Arginine is the signature residue of this site on an HTH marR-type domain-containing protein from Actinomycetes. Several arginines lined one helix, forming a positively charged stripe beside a mixed patch of polar and nonpolar side chains. Every structure here was computed, and each verdict on binding came from a model rather than a measurement.

Target sequence: MTRGGTGSTRRVSSAQLAATLRTAITRLNRRLRRARPVSELTQSQLSALTSLELAGALSPKELADAERVQPPSVTRTVAALEGRGLVQRTPHPTDGRQVILAPTEQGRQIVVADRKARDAWLAQRLAELTGEERETLRRAAELLARIAQAE

Starting binder, a 72-residue minibinder: SNYSPELKKAMEEIRKEFKEILENAEGKSTKRIVYEIEDFVHNYIKEHGLEKYLKPLQKLDDKLQDEFLALQ

Computed backbone of the complex, before any changes:
């Protein structure tokens, strides 16, 4: 006796887990973004500065690609960061007509402070959990890292 | 009421901009739209000196982000 409808059951299980994870990740990430002290930077500005710190240096086109924005948006964000002394232009090592964007030391310190605030907030929340719950999250983090590396 | 006129006006303006952000969302990533919402609320608070209303305005920001994400 062959059955019908098994495709629907299979899809609902995977789709429901995906939706649950996406919602949880989205809400947790939003709370992490608010762990930092009140700051003059918008989230778009902080995101761009973080991408520069992570990469060390990026061209304006590479930064636009990393932030998934169009070039005029990156130009405004970079101008704001330069005006605050957080980003500097560095000449291309072999072509002085090209520019590379990099964080200043002050810019790097903001990214470091933001990372520390996020980690501290999360560590505080994790300390409120049982040992079993913390171990469950440790294993889940390993799985999430593998999922994120898949193509 | 529970809300000052300043806070009510801020909430109305933020909801109005949220509608504009949604109307212009085609072709933008989810991350970009979320940041547009957050950036507007951040800038509105700063530009109008509304730091004493930070908590209720951040709760509105959270709600609007959730509303956008529910449309996905």
């Amino acid at each position: 006796m062959t059955r019908g409808g098994t495709g629907s059951t299979r899809r609902v299980s995977s789709a429901q887990l995906a939706a649950t994870l996406r919602t949880a990740i989205t809400r947790l990430n939003r709370r992490l973004r608010r762990a930092r002290p009140v700051s003059e930077l918008t989230q778009s500005q902080l995101s761009a500065l973080t991408s520069l710190e992570l990469a060390g240096a990026l061209s304006p086109k590479e930064l636009a690609d990393a932030e998934r924005v169009q070039p005029p948006s990156v130009t405004r964000t970079v101008a704001a960061l330069e005006g605050r002394g957080l980003v500097q232009r560095t000449p291309h090592p072999t072509d002085g007509r090209q520019v590379i964007l990099a964080p200043t030391e002050q810019g790097r310190q903001i990214v470091v402070a933001d990372r520390k605030a996020r980690d501290a907030w999360l560590a505080q929340r994790l300390a409120e959990l049982t040992g079993e719950e913390r171990e469950t999250l440790r294993r889940a983090a390993e799985l999430l890292a593998r999922i994120a590396q898949a193509e | 009421s529970n809300y000052s006129p300043e806070l009510k006006k801020a909430m109305e303006e933020i909801r109005k901009e949220f509608k504009e952000i949604l109307e212009n969302a085609e072709g933008k990533s989810t991350k970009r739209i979320v940041y547009e919402i957050e950036d507007f609320v951040h800038n509105y608070i700063k530009e109008h000196g509304l730091e004493k209303y930070l908590k209720p305005l951040q709760k509105l920001d959270d709600k609007l982000q959730d509303e956008f994400l529910a449309l996905q």

The binder's third helix faced the target's Arg27, Arg30 and Arg34. Its second helix placed Tyr35 and Asp39 against the target's 42–47 stretch.

## Candidate 1

Glu38→Pro with Gln65→Met was predicted to be severely damaging. Glu38 had formed a salt bridge with target Arg33, and Gln65 had rested against target Arg30. The variant had no reliable pose. Proline removes the charge and can disrupt a helix, but neither substitution was tested alone.

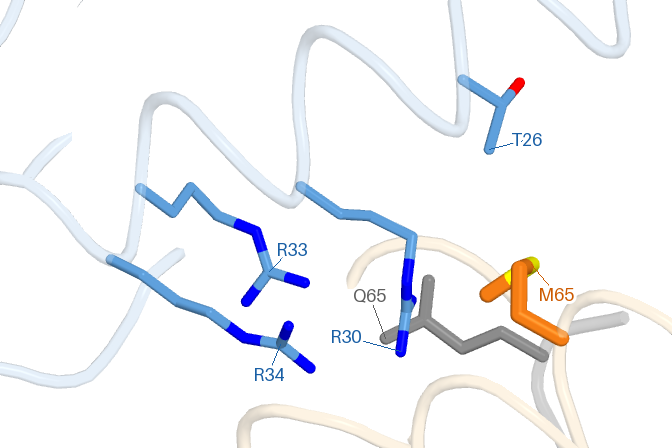
Gln65→Met near target Thr26, Arg30, Arg33 and Arg34, with the old side chain gray, the new one orange and target residues blue. Dashes in these pictures mark polar contacts in a single prediction; only those that persist from model to model count as bonds in the text.

## Candidate 2

Leu69→Glu raised predicted affinity and became the best design so far. Leucine, in the third helix, had packed against target Thr26. Glutamate kept that contact and added a salt bridge and a backbone hydrogen bond to target Arg22, probably benefiting from the positive surroundings.

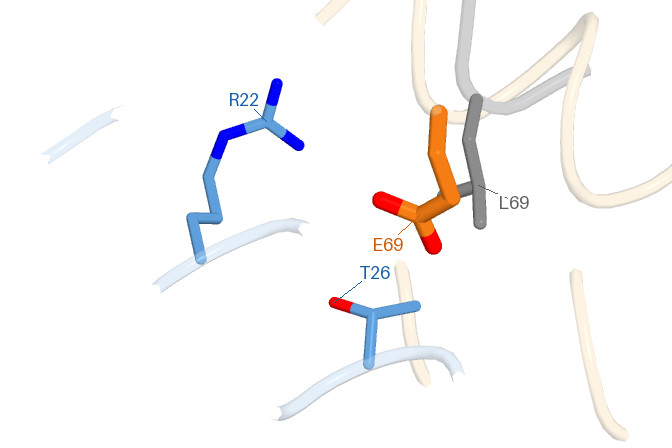
Leu69→Glu beside target Arg22 and Thr26.

## Candidate 3

With Glu38→Trp, predicted affinity fell sharply. No dependable pose emerged. Tryptophan could not reproduce the salt bridge to target Arg33, and its bulk may also have fitted poorly.

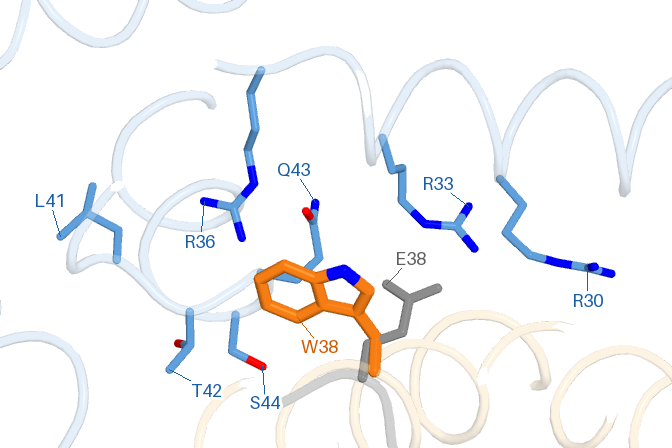
Glu38→Trp laid onto the earlier pose, near target Arg30, Arg33 and Gln43.

## Candidate 4

Lys46→His with Asp62→Ser was predicted to be very damaging. Lys46 had paired with target Glu40, despite lying near the like-charged Arg84, and Asp62 had bridged target Arg30 and Arg34. The variant's placement was uncertain, and either lost charge could have been responsible.

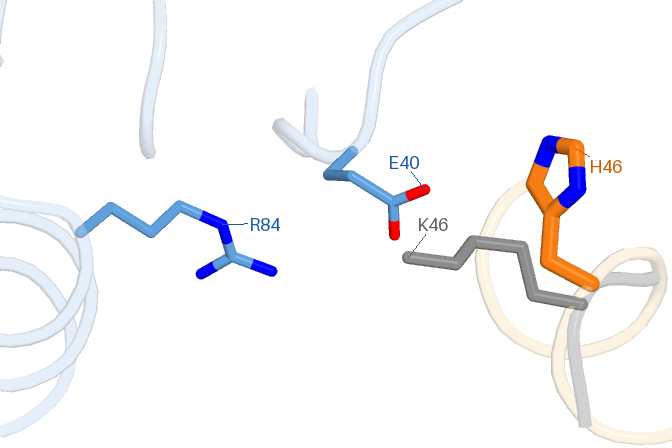
Lys46→His laid onto the earlier pose, near target Glu40 and Arg84.

## Candidate 5

Tyr35→Ser with Glu69→Gln gave much lower predicted affinity, with no trustworthy pose. The tyrosine had lain against target Arg33, Gln43 and Ser47, a surface too broad for serine to cover. Glutamine also lacked the charge that had paired with target Arg22, so the two effects were confounded.

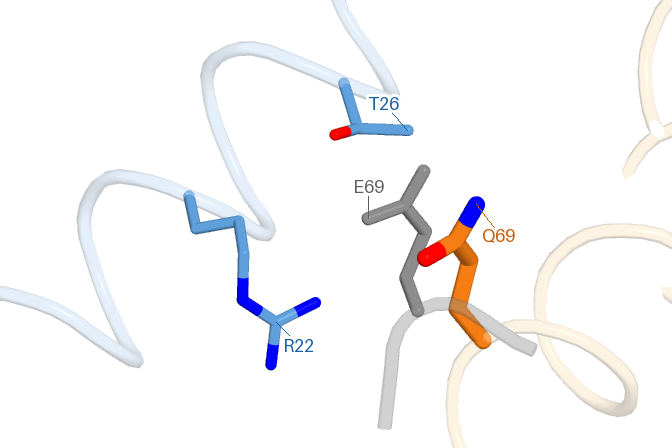
Glu69→Gln near target Arg22 and Thr26.

## Candidate 6

Lys31→Ser, in the second helix, was predicted to be strongly damaging. Lysine had only grazed target Ser47, and serine made no lasting contact. Elsewhere, binder Glu69 lost its salt bridge to target Arg22, and binder Asp39 its packing against target Ser44. These small changes did not readily explain so large a drop.

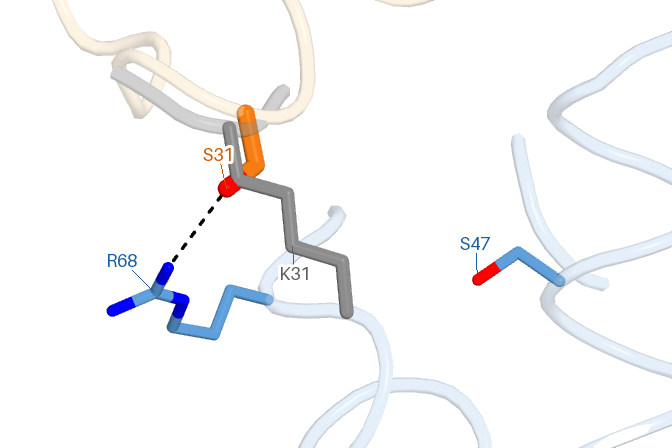
Lys31→Ser near target Ser47 and Arg68.

## Candidate 7

Predicted affinity was lower with Glu69→Gln alone. Glutamine lost both bonds to target Arg22 and merely brushed Thr26. Since the two side chains are similar in shape, charge probably mattered here. The drop was smaller than in candidate 5, suggesting that losing Tyr35 had added to that damage.

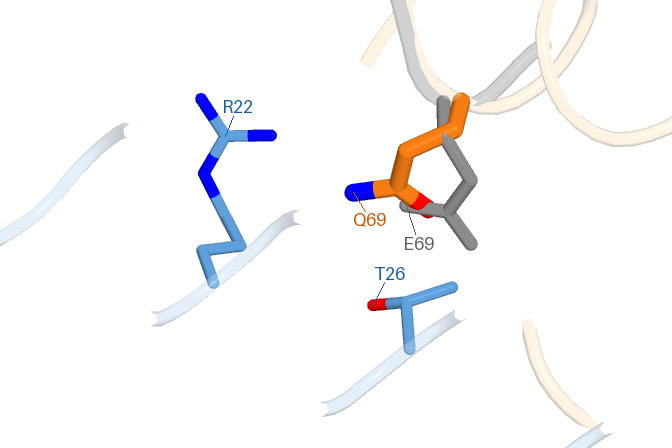
Glu69→Gln beside target Arg22 and Thr26.

## Candidate 8

Gln58→Glu, in the third helix, was predicted to be damaging. Glutamate kept the packing against target Arg34 and added a backbone hydrogen bond, but formed no salt bridge. Meanwhile, binder Lys46 lost its pairing with target Glu40. Placing an acid near an arginine was evidently not enough.

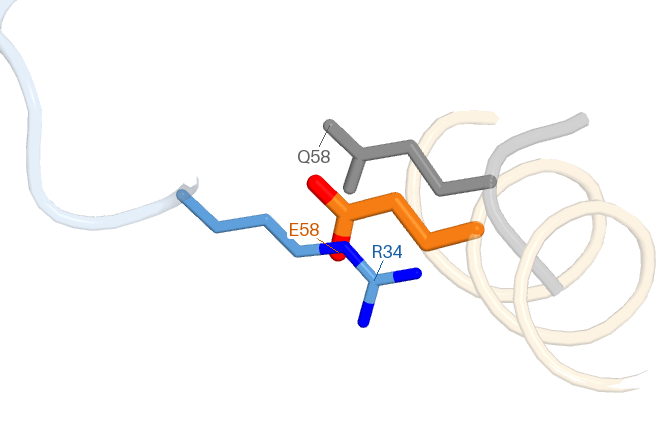
Gln58→Glu beside target Arg34.

## Candidate 9

His42→Lys with Asn43→Ser lowered predicted affinity. Lysine traded the histidine's packing on target Thr42 for a hydrogen bond to the target's Ser39 backbone, while serine lost the asparagine's faint touch on Thr42. Binder Asp39 also lost its hydrogen bonds to target Ser44, which may have outweighed new contacts made by binder Lys31.

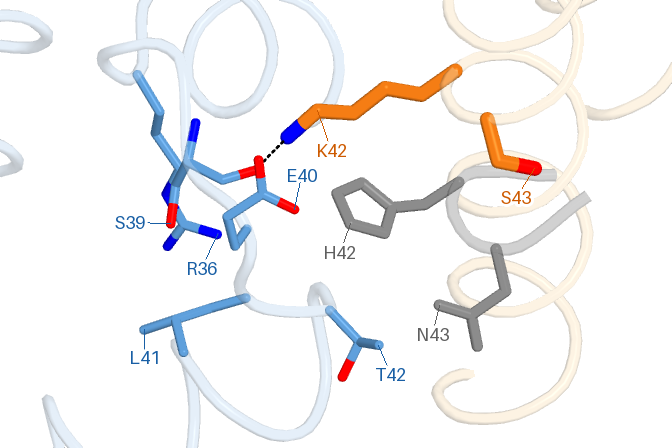
His42→Lys and Asn43→Ser near target Ser39, Glu40, Leu41 and Thr42.

## Candidate 10

Ser29→Pro with Gln65→Glu was predicted to be advantageous, and both were carried forward into the best design so far. Proline, in a binder loop, packed against target Arg68, which serine had hardly reached. Gln65 had contacted target Arg30, whereas glutamate formed salt bridges with Arg30, Arg33 and Arg34.

The gain came although two salt bridges disappeared, from binder Asp62 to target Arg30 and from binder Glu69 to target Arg22. One acid reaching three arginines was a plausible cause, but the proline may have contributed too.

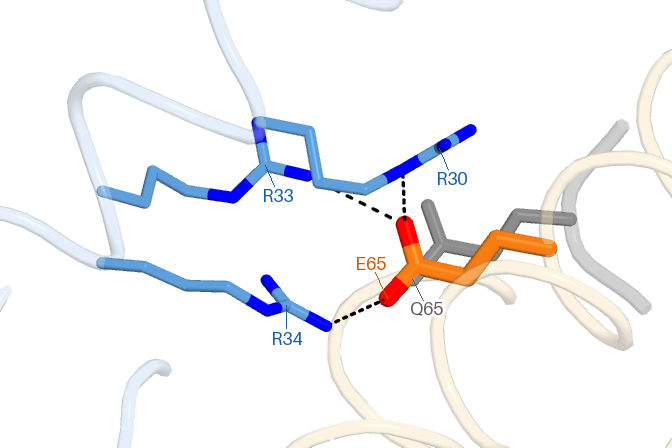
Gln65→Glu among target Arg30, Arg33 and Arg34.

## Candidate 11

Glu38→Asp led to lower predicted affinity. By this stage glutamate bridged both Arg33 and Arg34 of the target. The shorter aspartate kept both bridges and added packing against target Gln43, so the contacts left the decline unexplained.

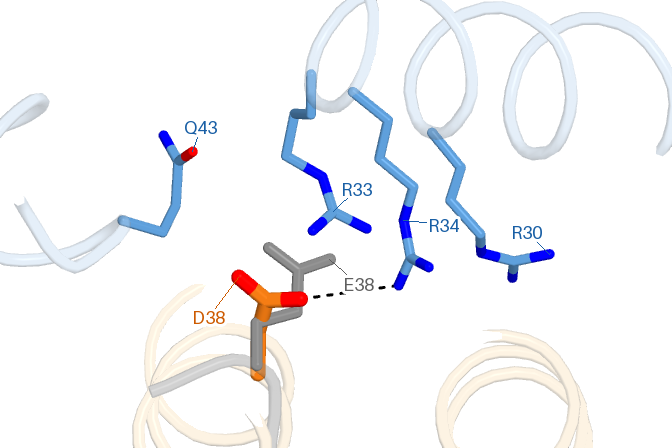
Glu38→Asp near target Arg33, Arg34 and Gln43.

## Candidate 12

Arg32→Glu, in the second helix, was predicted to be highly damaging. Arginine had lightly touched target Arg68, Val69 and Gln70, while glutamate packed against Val69. Repulsion from the target's nearby Glu67 was a possible reason, though the contacts did not show it.

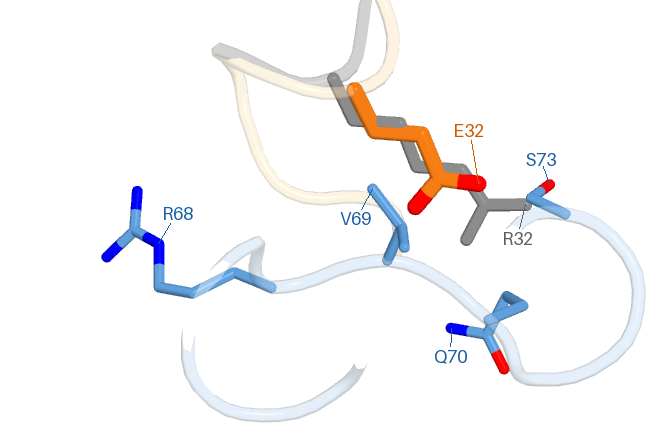
Arg32→Glu near target Arg68, Val69 and Gln70.

## Candidate 13

Lys31→Trp gave higher predicted affinity and was kept in the best design so far. Lysine had skimmed target Ser47, Ala66, Glu67 and Arg68, whereas the broad indole ring packed against Glu67 and Arg68. Next door, binder Arg32 gained a salt bridge to target Glu67 and hydrogen bonds to that residue's backbone and to target Ser44. Together with the serine result, this suggested that position 31 benefited from size.

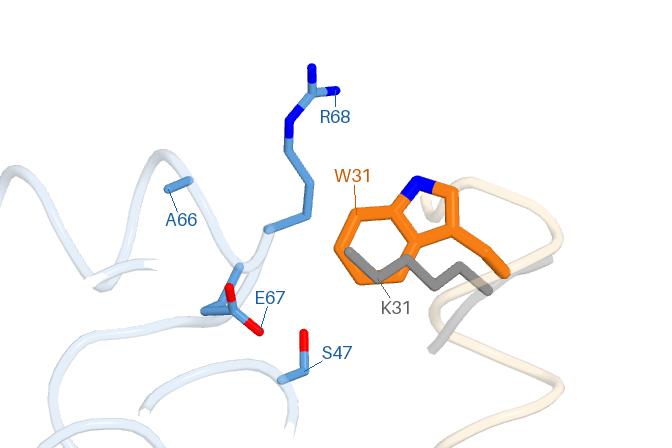
Lys31→Trp near target Ser47, Ala66, Glu67 and Arg68.

## Candidate 14

Asp62→Gln with Glu65→Asp was predicted to be damaging. Gln62 packed against target Arg34 but gave up the salt bridge, and Asp65 bridged only Arg33 of the three target arginines. Binder Glu38, Asp61 and Asp66 each lost a salt bridge too. Removing one charge and shortening another side chain seemed to loosen the whole network, though their shares were unknown.

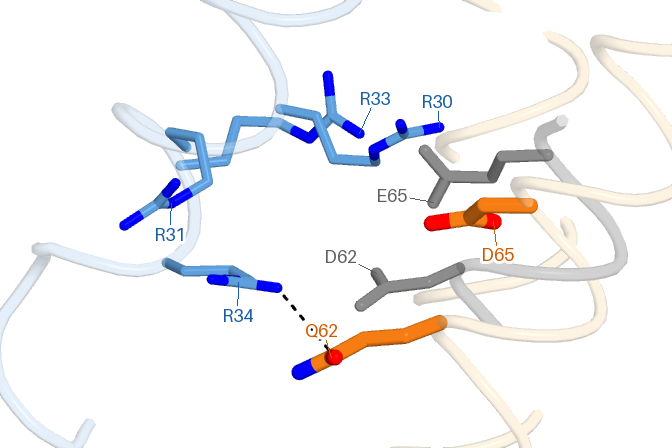
Asp62→Gln and Glu65→Asp near target Arg30, Arg33 and Arg34.

## Candidate 15

Glu38→Asp, now alongside Trp31, was predicted to be tolerated, with about the same affinity, and was not retained. Aspartate again preserved the bridges to target Arg33 and Arg34 and touched Gln43. The contrast with candidate 11 suggested that the cost of a substitution depended on the rest of the binder.

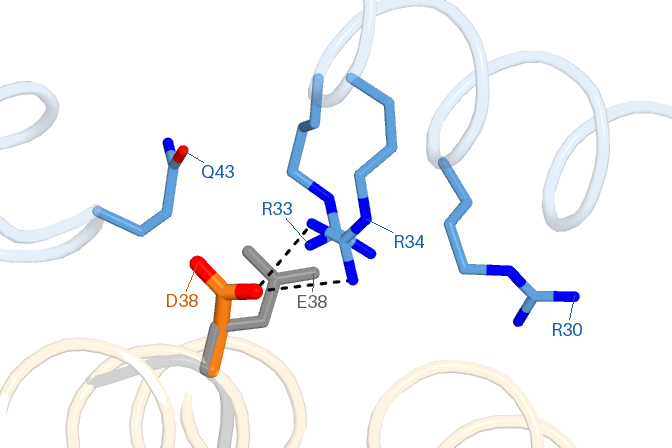
Glu38→Asp beside target Arg33, Arg34 and Gln43.

## Candidate 16

Predicted affinity was far lower with Glu38→Leu, and the binder found no convincing pose. Leucine is close to glutamate in size but cannot form salt bridges with target Arg33 and Arg34. This pointed to charge, more than bulk, as the requirement at position 38.

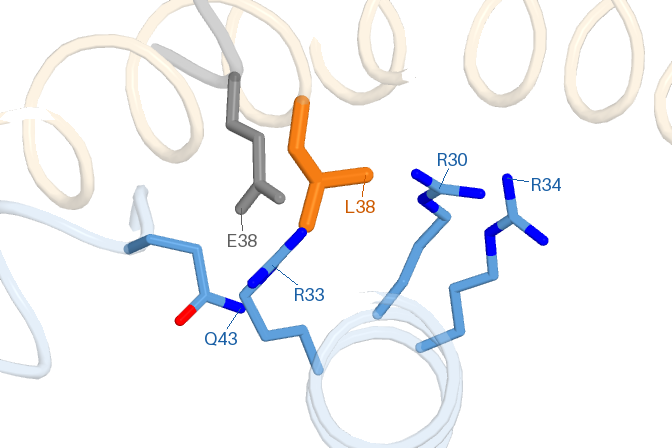
Glu38→Leu near target Arg30, Arg33, Arg34 and Gln43.

## What the predictions favored

The best design overall was candidate 13, carrying Ser29→Pro, Lys31→Trp, Gln65→Glu and Leu69→Glu. Its modelled interface was confident, and its predicted affinity was far above the start.

Final sequence: SNYSPELKKAMEEIRKEFKEILENAEGKPTWRIVYEIEDFVHNYIKEHGLEKYLKPLQKLDDKLEDEFEALQ

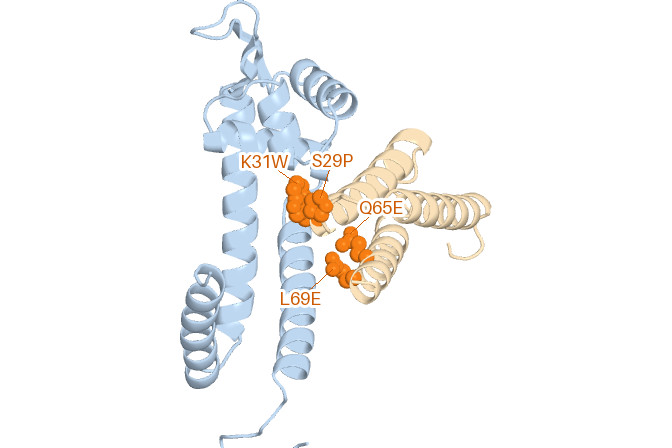
The final complex, with the target pale blue, the binder pale orange and side chains that differ from the start as orange spheres.

Along the target's arginine stripe, the predictions favored acids at binder positions 38, 62, 65 and 69, accompanied by the untested Asp61 and Asp66. Glutamate was the safer choice at 38 and reached more arginines than aspartate at 65. It was also preferred at 69, although its salt bridge did not persist.

Around target Glu67 and Arg68, the predictions favored a large aromatic at binder position 31 and arginine at 32, with Pro29 packing alongside. Binder Tyr35, Asp39, His42 and Lys46 covered the target's 39–47 stretch with ring packing, hydrogen bonds and a salt bridge, though none was changed alone.

The predictions argued against nonpolar residues at binder position 38, a small side chain at 31, and glutamate at 32 or 58. Even on this arginine-rich target, added negative charge appeared useful only where it could reach a positive partner.